Side-chain edits in an antibody Fv designed against a helix-turn-helix regulator

The target was a helix-turn-helix transcriptional regulator from Hyphomicrobiales.

Target sequence: MEKHIFAWDNVIMAPIKKPKQKLQRTFLKEWREYHNLSQEAAASSLNVSRTLLSKIENAKSPYTQQLMENAAVAYGCEVPDLIMRNPLDRDTVWSLQEQLKKATPDRRNDILTVVEAMLRPRTGTDG

Starting Fv, numbered sequentially along each chain: VH: EVQLVESGGGLVQPGGSLRLSCAASGFSIRHHEMHWVRQAPGKGLEWVASISASGRYTSYADSVKGRFTISADTSKNTAYLQMNSLRAEDTAVYYCARFAEDDDDDDDDDDDDNEDYWGQGTLVTVSS VL: DIQMTQSPSSLSASVGDRVTITCRASQSVFNLLAWYQQKPGKAPKLLIYSADKLQSGVPSRFSGSRSGTDFTLTISSLQPEDFATYYCQQDAYYPFTFGQGTKVEIK

Here is the predicted structure of the unmutated complex.
């Protein structure tokens, strides 16, 4: 008898906890603050009530596609940035990417040269 | 005690102008969005205009855009509705109001943001 | 603009009846919906805010609920002072539109 116990059933018997469904926070608030905008100003620009924007920022109401597209335009970013990138956090790869975009071409080339040298396999070259 | 008192209503000819006032007491309008809502005789409520707490942002119903201007003077704690190019369909009782705002951005110490307040209304009649 | 469609436009009921008034938004307004009561010659009085939260001083026979874009005001046991006109209003998007009203009358 190849299957005398349901090993899958034993794994299924380990309970899958019911997910606790809460709305996840976005970085809409951080993007607004990055631009030094009040909720009033941002709500006006996004064509929603201030109360609705407050609820969305605090994950008490879901965002809509239209809100996020409008916010991306208003805040000078892309929709994924509003969800995934904290513009106030300088310790992430996103923060480094932003600093590189702001650097002069000469400074950016110098930084990239150093980074490329550090990422190469250790070859013993004079670096 | 919180009160909103409208004034400035009356009879005006089509094409005329009128300025409504909404004097607030018991709270500062610098902290609350203010609204004008009108009701034509025997008809329902119609939102007309809003002004943000800072006074910097305004919104209007399409039926009044370009003709009406909402403003506020925080030193007098008073909101205004300047009505120009009046039409017969503007005939209504005009209420000023502060709406309840249930926002979860509250700093946990201001429960009276969920209170609403309305004035008694002022009648505007546009008739030749 | 968001259309708020109230139903019915009027109803007749007796004291003690359960009364249900509905309001449908033409698009989502989330829970940013208020219910007002208005008696002739008076300003509107807030009953329910945020779709289902009872305003201070309003009797517990009043309740609100939401299912998607459908909102309901319920009076569990109608009282003589409840004969009035009722309005819903959304405050998620400008313009802040009202429903057309529901007149509740004595049968």
């Amino acid at each position: 008898m190849e299957k005398h116990i349901f090993a899958w059933d034993n794994v299924i018997m380990a309970p899958i906890k019911k997910p606790k469904q809460k709305l996840q926070r976005t970085f809409l608030k951080e993007w607004r603050e990055y631009h030094n905008l009040s909720q009033e100003a941002a709500a006006s620009s996004l064509n929603v009530s201030r109360t609705l924007l407050s609820k969305i920022e605090n994950a008490k109401s879901p965002y809509t596609q239209q809100l996020m597209e409008n916010a991306a335009v208003a805040y000078g970013c892309e929709v994924p940035d509003l969800i995934m990138r904290n513009p106030l956090d300088r310790d992430t790869v996103w923060s480094l990417q932003e600093q590189l975009k702001k650097a002069t071409p000469d400074r950016r080339n110098d930084i990239l040269t150093v980074v490329e040298a550090m990422l190469r396999p250790r070859t013993g070259t004079d670096g | 005690e919180v009160q909103l008192v409208e004034s400035g209503g009356g009879l005006v000819q089509p094409g005329g102008s009128l300025r409504l006032s909404c004097a607030a007491s018991g709270f500062s309008i610098r902290h609350h969005e203010m609204h004008w809502v009108r009701q034509a005789p025997g008809k329902g409520l119609e939102w007309v205009a809003s002004i943000s707490a800072s006074g910097r942002y305004t919104s209007y119903a399409d039926s009044v855009k370009g003709r009406f201007t909402i403003s506020a003077d925080t030193s007098k704690n008073t909101a205004y509705l300047q009505m120009n190019s009046l039409r017969a369909e503007d005939t209504a009782v005009y209420y000023c109001a502060r709406f309840a705002e249930d926002d979860d951005d509250d700093d946990d110490d201001d429960d009276d943001d969920n209170e609403d307040y309305w004035g008694q209304g002022t009648l505007v009649t546009v008739s030749s | 603009d968001i259309q708020m469609t109230q139903s019915p436009s009027s109803l007749s009921a007796s004291v003690g009846d359960r009364v249900t008034i509905t309001c449908r938004a033409s698009q989502s307004v989330f829970n940013l919906l208020a219910w007002y009561q208005q008696k002739p010659g008076k300003a509107p009085k807030l009953l329910i805010y945020s779709a289902d939260k009872l305003q201070s001083g309003v009797p517990s026979r009043f309740s609100g609920s939401r299912s998607g874009t459908d909102f309901t005001l319920t009076i569990s046991s109608l009282q003589p002072e409840d004969f009035a006109t009722y309005y819903c209003q959304q405050d998620a998007y400008y313009p802040f539109t009202f429903g057309q009203g529901t007149k509740v009358e004595i049968k």

All structures and binding changes described here were predicted by computation, and none was observed experimentally.

(1) The heavy Asp102→Glu / light Asn31→Asp / light Asp91→Asn mutant was predicted to bind more strongly than the starting design, and became the baseline. In CDR-H3, Glu102 kept the salt bridge to target Lys55 but lost a backbone hydrogen bond to it. Light Asn91 preserved a backbone bond to target Ser49, while light Asp31 made no stable contact. Heavy Asp103 and Asp104 lost contacts with target Arg50 and Lys60, respectively, so the contacts did not explain the gain.

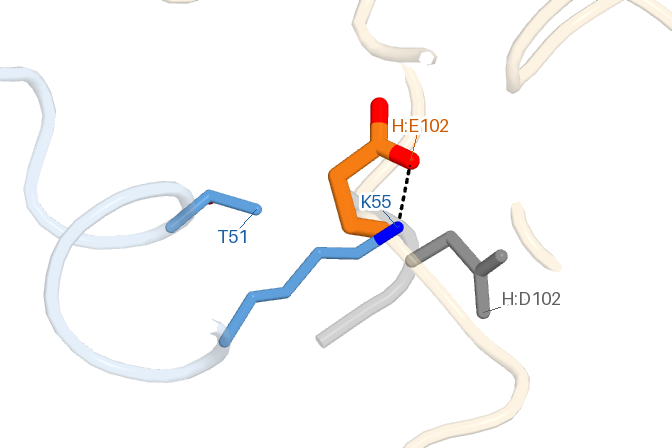
Heavy Asp102→Glu beside target Thr51 and Lys55, with the old side chain gray, the new one orange and the target residues blue. Only one of the repeated predictions is pictured each time, with dashes for its possible hydrogen bonds; the text follows the consensus of the predictions, so the two can differ.

(2) For heavy Ser52→Glu / light Ala92→Leu / light Tyr94→Gln, the prediction was much weaker binding, and no reliable complex emerged. Heavy Ser52, in CDR-H2, had hydrogen-bonded to target Glu40, which a glutamate would probably repel. In CDR-L3, Ala92 had held target Ser49 through its backbone and Tyr94 had rested against the same residue, so leucine may have crowded a close approach.

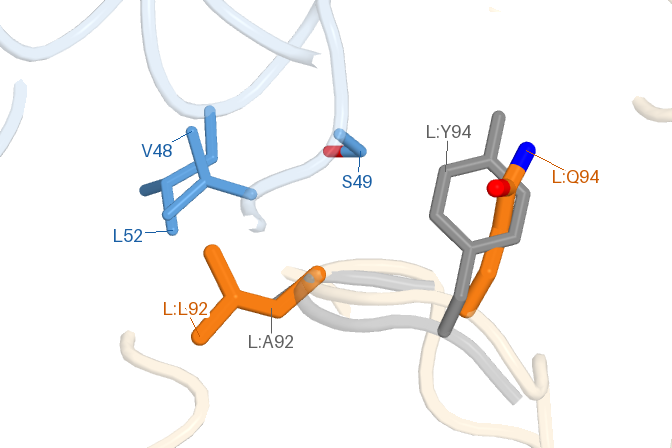
Light Ala92→Leu / Tyr94→Gln, laid onto the baseline pose, with target Val48, Ser49 and Leu52.

(3) When heavy Glu102→Asp / light Ala92→Leu / light Tyr94→Trp was assessed, its predicted binding fell far below the baseline, again without a credible pose. Aspartate at heavy 102 had already reached target Lys55 in the starting design. Suspicion therefore fell on the two enlarged side chains beside target Ser49, particularly the leucine shared with the previous mutant.

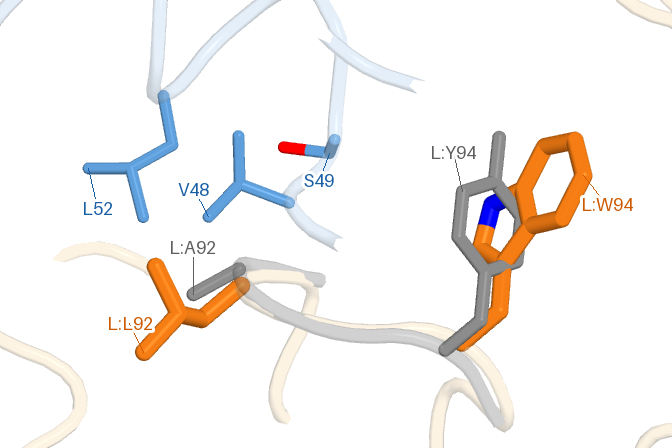
Light Ala92→Leu / Tyr94→Trp, laid onto the baseline pose, with target Val48, Ser49 and Leu52.

(4) With heavy His31→Lys / heavy Ala100→Val, the Fv was expected to bind more tightly, and both edits were carried forward. Neither position, in CDR-H1 and CDR-H3 respectively, touched the target consistently before or after. Heavy Asp104 regained its packing against target Lys60, suggesting an indirect effect, perhaps on the shape of CDR-H3.

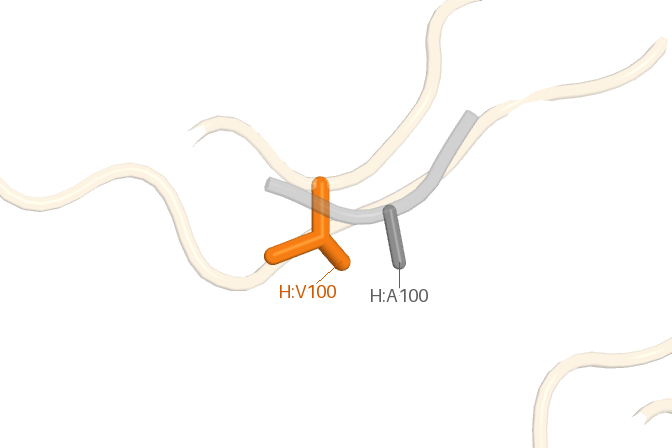
Heavy Ala100→Val, with no target residue close enough to be drawn.

(5) The heavy Ser54→Val / heavy Glu102→Gln / light Phe30→Thr / light Asp31→Glu mutant was a weaker predicted binder than the baseline. Heavy Val54 lost both hydrogen bonds to target Glu40, and neutral Gln102 gave up the salt bridge to target Lys55. In CDR-L1, Phe30 had covered target Leu52, Ser61 and Pro62, whereas threonine reached only Ser61. New salt bridges, from light Glu31 to target Lys55 and heavy Asp103 to target Arg50, apparently could not compensate.

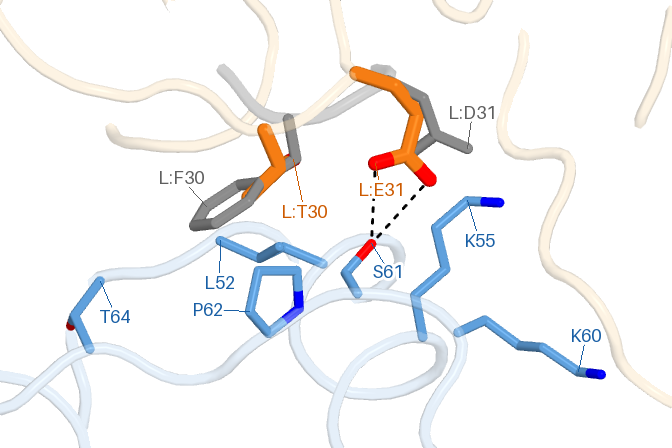
Light Phe30→Thr / Asp31→Glu with target Leu52, Lys55, Lys60, Ser61, Pro62 and Thr64.

(6) For heavy Ser54→Lys / heavy Asp104→Tyr / light Asp31→Gln, the computed outcome was a large loss, with no dependable binding mode. Heavy Ser54 had bonded to target Glu40, heavy Asp104 had paired with target Lys55, and light Asp31 had lacked a stable partner. Although lysine complements glutamate, it may have been too long to replace serine there, and removing two acids probably suited the basic surface around Lys55 poorly.

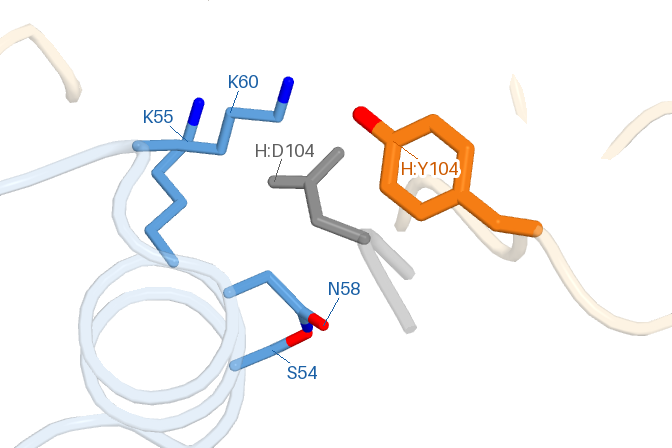
Heavy Asp104→Tyr, laid onto the baseline pose, with target Ser54, Lys55, Asn58 and Lys60.

(7) On assessment, heavy Glu101→Asp / heavy Asp103→Tyr / light Ala92→Met / light Tyr93→Leu greatly underperformed the baseline in predicted binding and could not be placed with confidence. The two heavy residues had only grazed the region around target Arg50. The light edits seemed the likelier cause, since they enlarged the residue bonded to target Ser49 and removed the ring lying over target Val48 and Leu52.

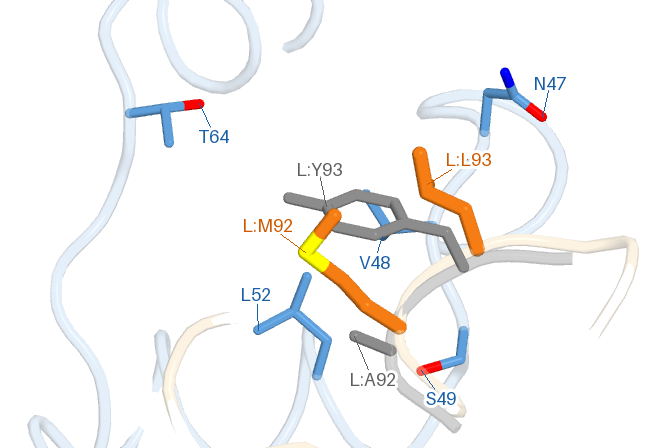
Light Ala92→Met / Tyr93→Leu with target Asn47, Val48, Ser49, Leu52 and Thr64.

(8) With light Asp31→Glu / light Tyr94→Arg, binding was expected to be far less tight. Glu31 gained a salt bridge to target Lys55, and Arg94 exchanged packing on target Ser49 for hydrogen bonds to target Asn47 and Val48. However, light Ala92 lost one bond to Ser49, and light Phe30 left target Ser61. The new polar contacts may have come at the price of seating the light chain less well.

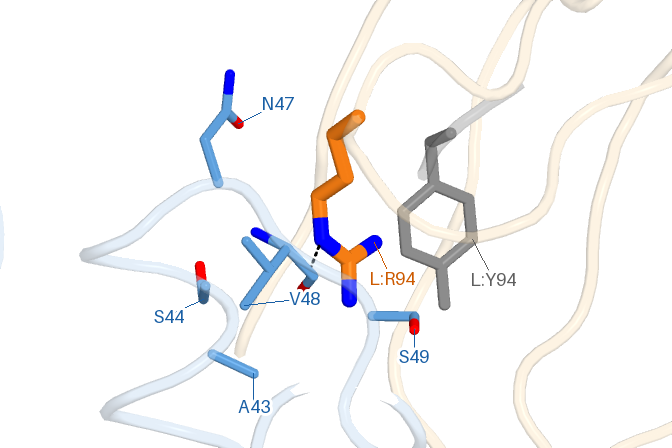
Light Tyr94→Arg with target Ala43, Ser44, Asn47, Val48 and Ser49.

(9) The heavy Phe99→Leu / heavy Asp103→Asn / light Lys53→Thr / light Tyr94→Met mutant was a stronger predicted binder and became the baseline. Light Lys53, in CDR-L2, had lain near target Lys55, so threonine plausibly relieved a repulsion. Heavy Glu101 gained a salt bridge to target Arg50, while heavy Ala53 lost its backbone bond to target Glu40. Heavy position 99 remained out of contact, and 103 remained marginal. Light Met94 gave up the packing on target Ser49, which was evidently dispensable. No single edit could be credited.

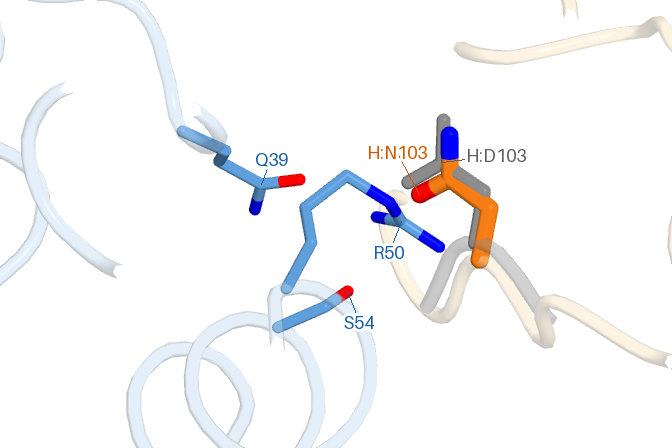
Heavy Asp103→Asn with target Gln39, Arg50 and Ser54.

(10) For heavy Asn103→Leu / light Ala92→Gly, the prediction was weaker binding. Leu103 packed against target Arg50, which asparagine had only brushed, and heavy Ala53 regained its bond to target Glu40, but heavy Asp105 lost a salt bridge to target Lys29. Gly92 kept both backbone bonds to target Ser49. The lost ion pair or the flexibility of glycine could have accounted for the decline.

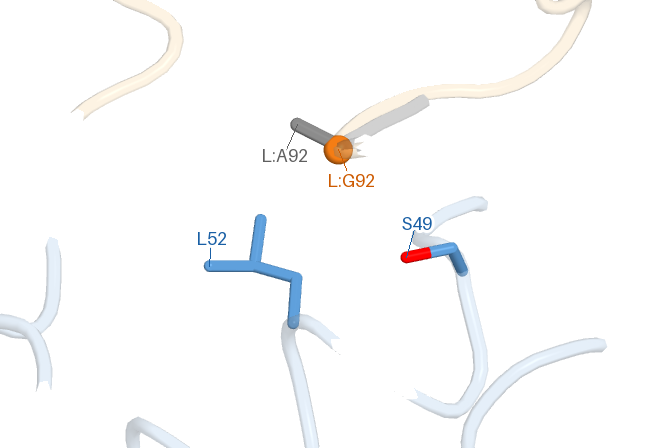
Light Ala92→Gly with target Ser49 and Leu52.

(11) Assessment of heavy Asp105→Glu / light Leu32→Lys put its predicted binding far below the baseline. Despite retaining the charge, Glu105 did not keep the salt bridge to target Lys29. Light Lys32 preserved leucine's packing on target Thr51, Leu52 and Lys55 and added a hydrogen bond to Thr51, but it placed a probably repulsive charge beside Lys55. Heavy Glu102 and Asp104 also lost backbone bonds to target Arg50 and Ser54, respectively.

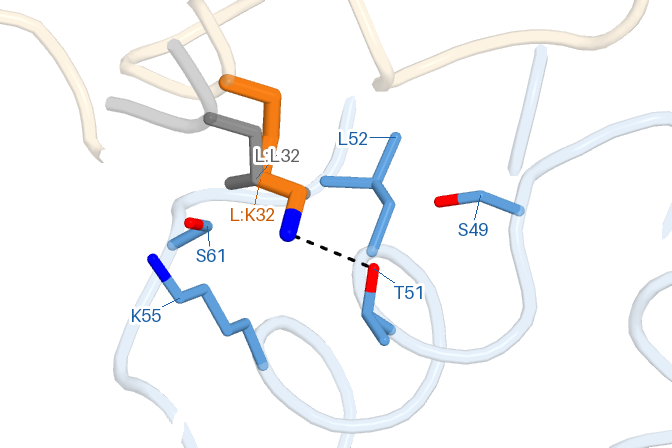
Light Leu32→Lys with target Ser49, Thr51, Leu52, Lys55 and Ser61.

(12) With heavy Glu102→Trp / heavy Asp105→Ser / light Ala92→Asn, the Fv was expected to bind much less tightly, and its position was uncertain. The heavy edits removed the acids paired with target Lys55 and Lys29, and introduced a bulky ring where Glu102 had fitted against target Thr51. Asparagine again enlarged light 92 beside target Ser49. Any of these changes might have sufficed.

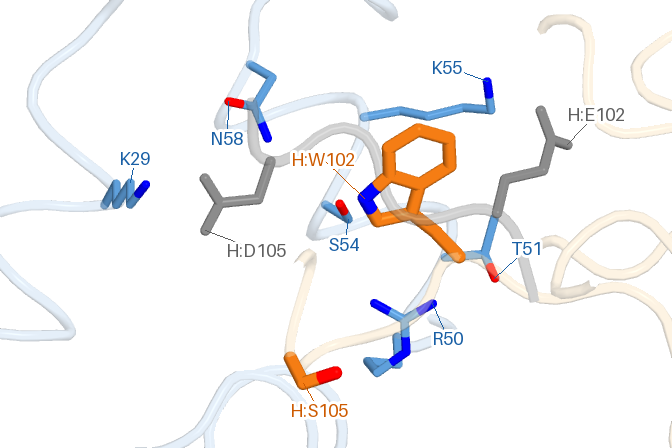
Heavy Glu102→Trp / Asp105→Ser, laid onto the baseline pose, with target Lys29, Arg50, Thr51, Ser54, Lys55 and Asn58.

(13) The light Asn91→Phe / light Tyr93→Asn / light Phe96→Met mutant was a far weaker predicted binder, with no trustworthy pose. Asn91 had bonded to target Ser49 through its backbone, and Phe96 had packed against that serine. Tyr93 had covered target Val48 and Leu52, a nonpolar patch ill suited to asparagine. Together the edits probably spoiled the fit of CDR-L3 around this target loop.

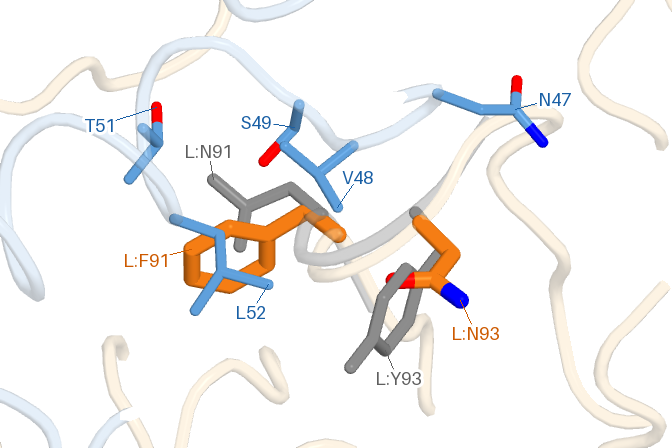
Light Tyr93→Asn / Asn91→Phe with target Asn47, Val48, Ser49, Thr51 and Leu52.

(14) For heavy Tyr57→Arg / heavy Asn103→Tyr / heavy Asp104→Glu / light Tyr93→Arg, the computed result was much poorer binding and no convincing complex. Heavy Tyr57 had lain along target Glu40, Ala41 and Ser44, and light Tyr93 over target Val48 and Leu52. Flexible, charged arginines were probably poor substitutes for these rings. The CDR-H3 edits added further bulk, one where Asp104 had contacted target Ser54 and Asn58.

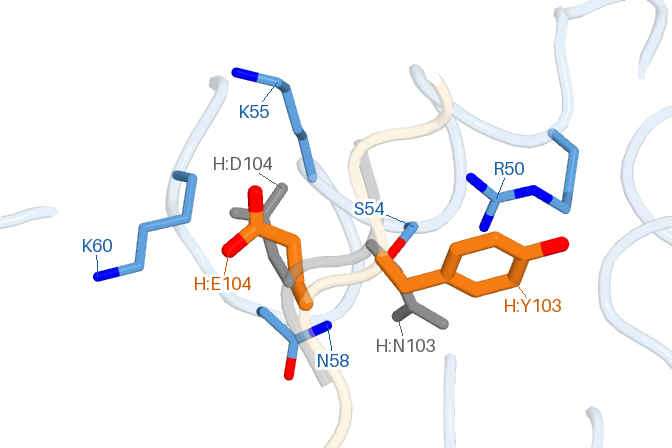
Heavy Asp104→Glu / Asn103→Tyr with target Arg50, Ser54, Lys55, Asn58 and Lys60.

(15) When heavy Tyr57→Asn / light Leu32→Pro / light Tyr93→Phe was assessed, it underperformed the baseline in predicted binding. Light Pro32 and Phe93 retained their predecessors' packing partners, suggesting that the ring at 93 mattered more than its hydroxyl. Heavy Asn57, however, traded broad packing along a target helix for one hydrogen bond to Ser44. The salt bridge from heavy Glu101 to target Arg50 also disappeared.

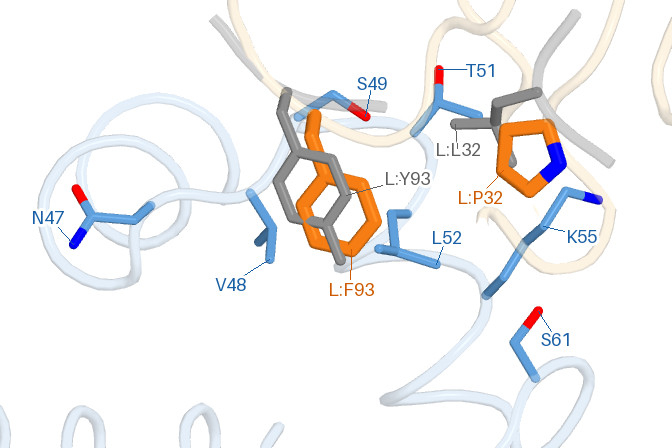
Light Leu32→Pro / Tyr93→Phe with target Asn47, Val48, Ser49, Thr51, Leu52, Lys55 and Ser61.

(16) With heavy Ala53→Lys / heavy Arg56→Gly / light Tyr93→Ser, far looser binding was expected. Heavy Lys53 gained packing and a backbone bond to target Glu40 without forming a salt bridge, while heavy Ser52 lost its bond there. Heavy position 56 remained out of contact. Light Ser93 no longer covered target Val48 and Leu52, a plausible major cost, and heavy Glu101 and Glu102 lost their bonds to target Arg50.

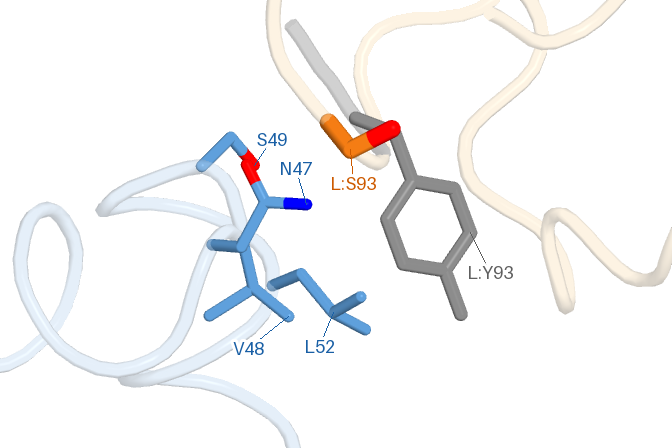
Light Tyr93→Ser with target Asn47, Val48, Ser49 and Leu52.

(17) The heavy Tyr57→Lys / heavy Asp105→Glu / light Phe30→Trp / light Phe96→Trp mutant was a much weaker predicted binder and gave no reliable pose. It removed the heavy-chain ring beside target Ala41 and repeated an edit previously accompanied by loss of the bridge to target Lys29. Light Phe30 had fitted against target Leu52, Ser61, Pro62 and Thr64, and Phe96 against target Ser49, where tryptophans may have been too large.

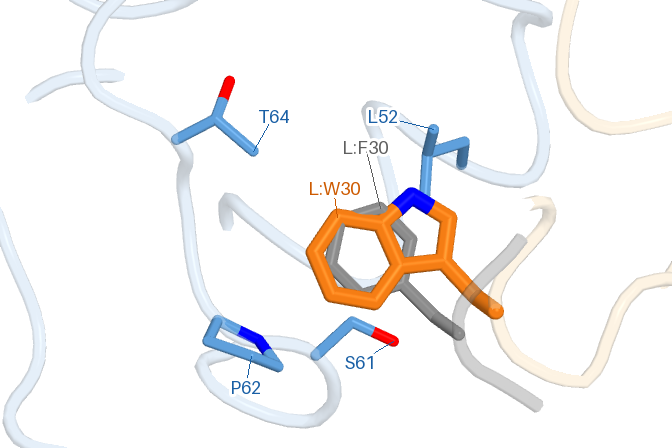
Light Phe30→Trp with target Leu52, Ser61, Pro62 and Thr64.

The best design was mutant 9, which carried heavy His31→Lys / Phe99→Leu / Ala100→Val / Asp102→Glu / Asp103→Asn and light Asn31→Asp / Lys53→Thr / Asp91→Asn / Tyr94→Met. It was predicted to bind far better than the starting design, with moderate confidence in the modelled interface.

Final Fv: VH: EVQLVESGGGLVQPGGSLRLSCAASGFSIRKHEMHWVRQAPGKGLEWVASISASGRYTSYADSVKGRFTISADTSKNTAYLQMNSLRAEDTAVYYCARLVEENDDDDDDDDDDNEDYWGQGTLVTVSS VL: DIQMTQSPSSLSASVGDRVTITCRASQSVFDLLAWYQQKPGKAPKLLIYSADTLQSGVPSRFSGSRSGTDFTLTISSLQPEDFATYYCQQNAYMPFTFGQGTKVEIK

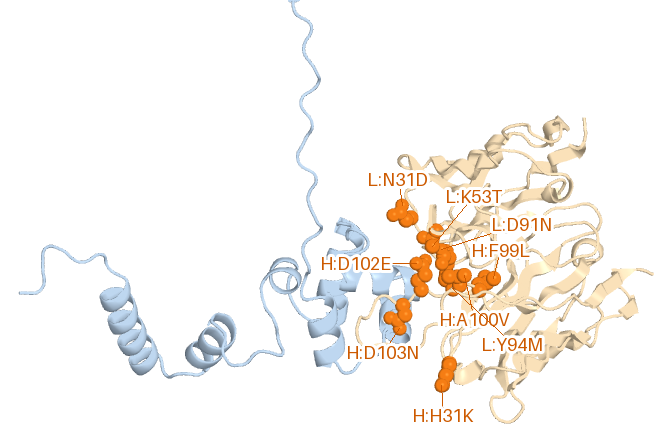
The final complex, with the target pale blue, the binder pale orange and side chains differing from the start as orange spheres.

Because edits always came in groups, preferences at individual positions remained inferences. The predictions favored acidic CDR-H3 residues facing the target's basic helical surface: heavy Glu101 for Arg50, Glu102 for Lys55 and Asp105 for Lys29, with heavy Asp104 against Ser54 and Asn58. Target Glu40 was best served by the small hydroxyl side chains of heavy Ser52 and Ser54, alongside the ring of heavy Tyr57.

On the light chain, the predictions favored nonpolar packing around target Leu52, supplied by Phe30, Leu32 and an aromatic residue at 93. Target Ser49 was held by the backbones of light Asn91 and Ala92, with Phe96 beside it, and alanine appeared to be the preferred size at 92. The changes to avoid were positive charge near target Lys55, added bulk around target Ser49, loss of the rings at heavy 57 and light 30 and 93, and new polar contacts gained at the expense of the existing fit.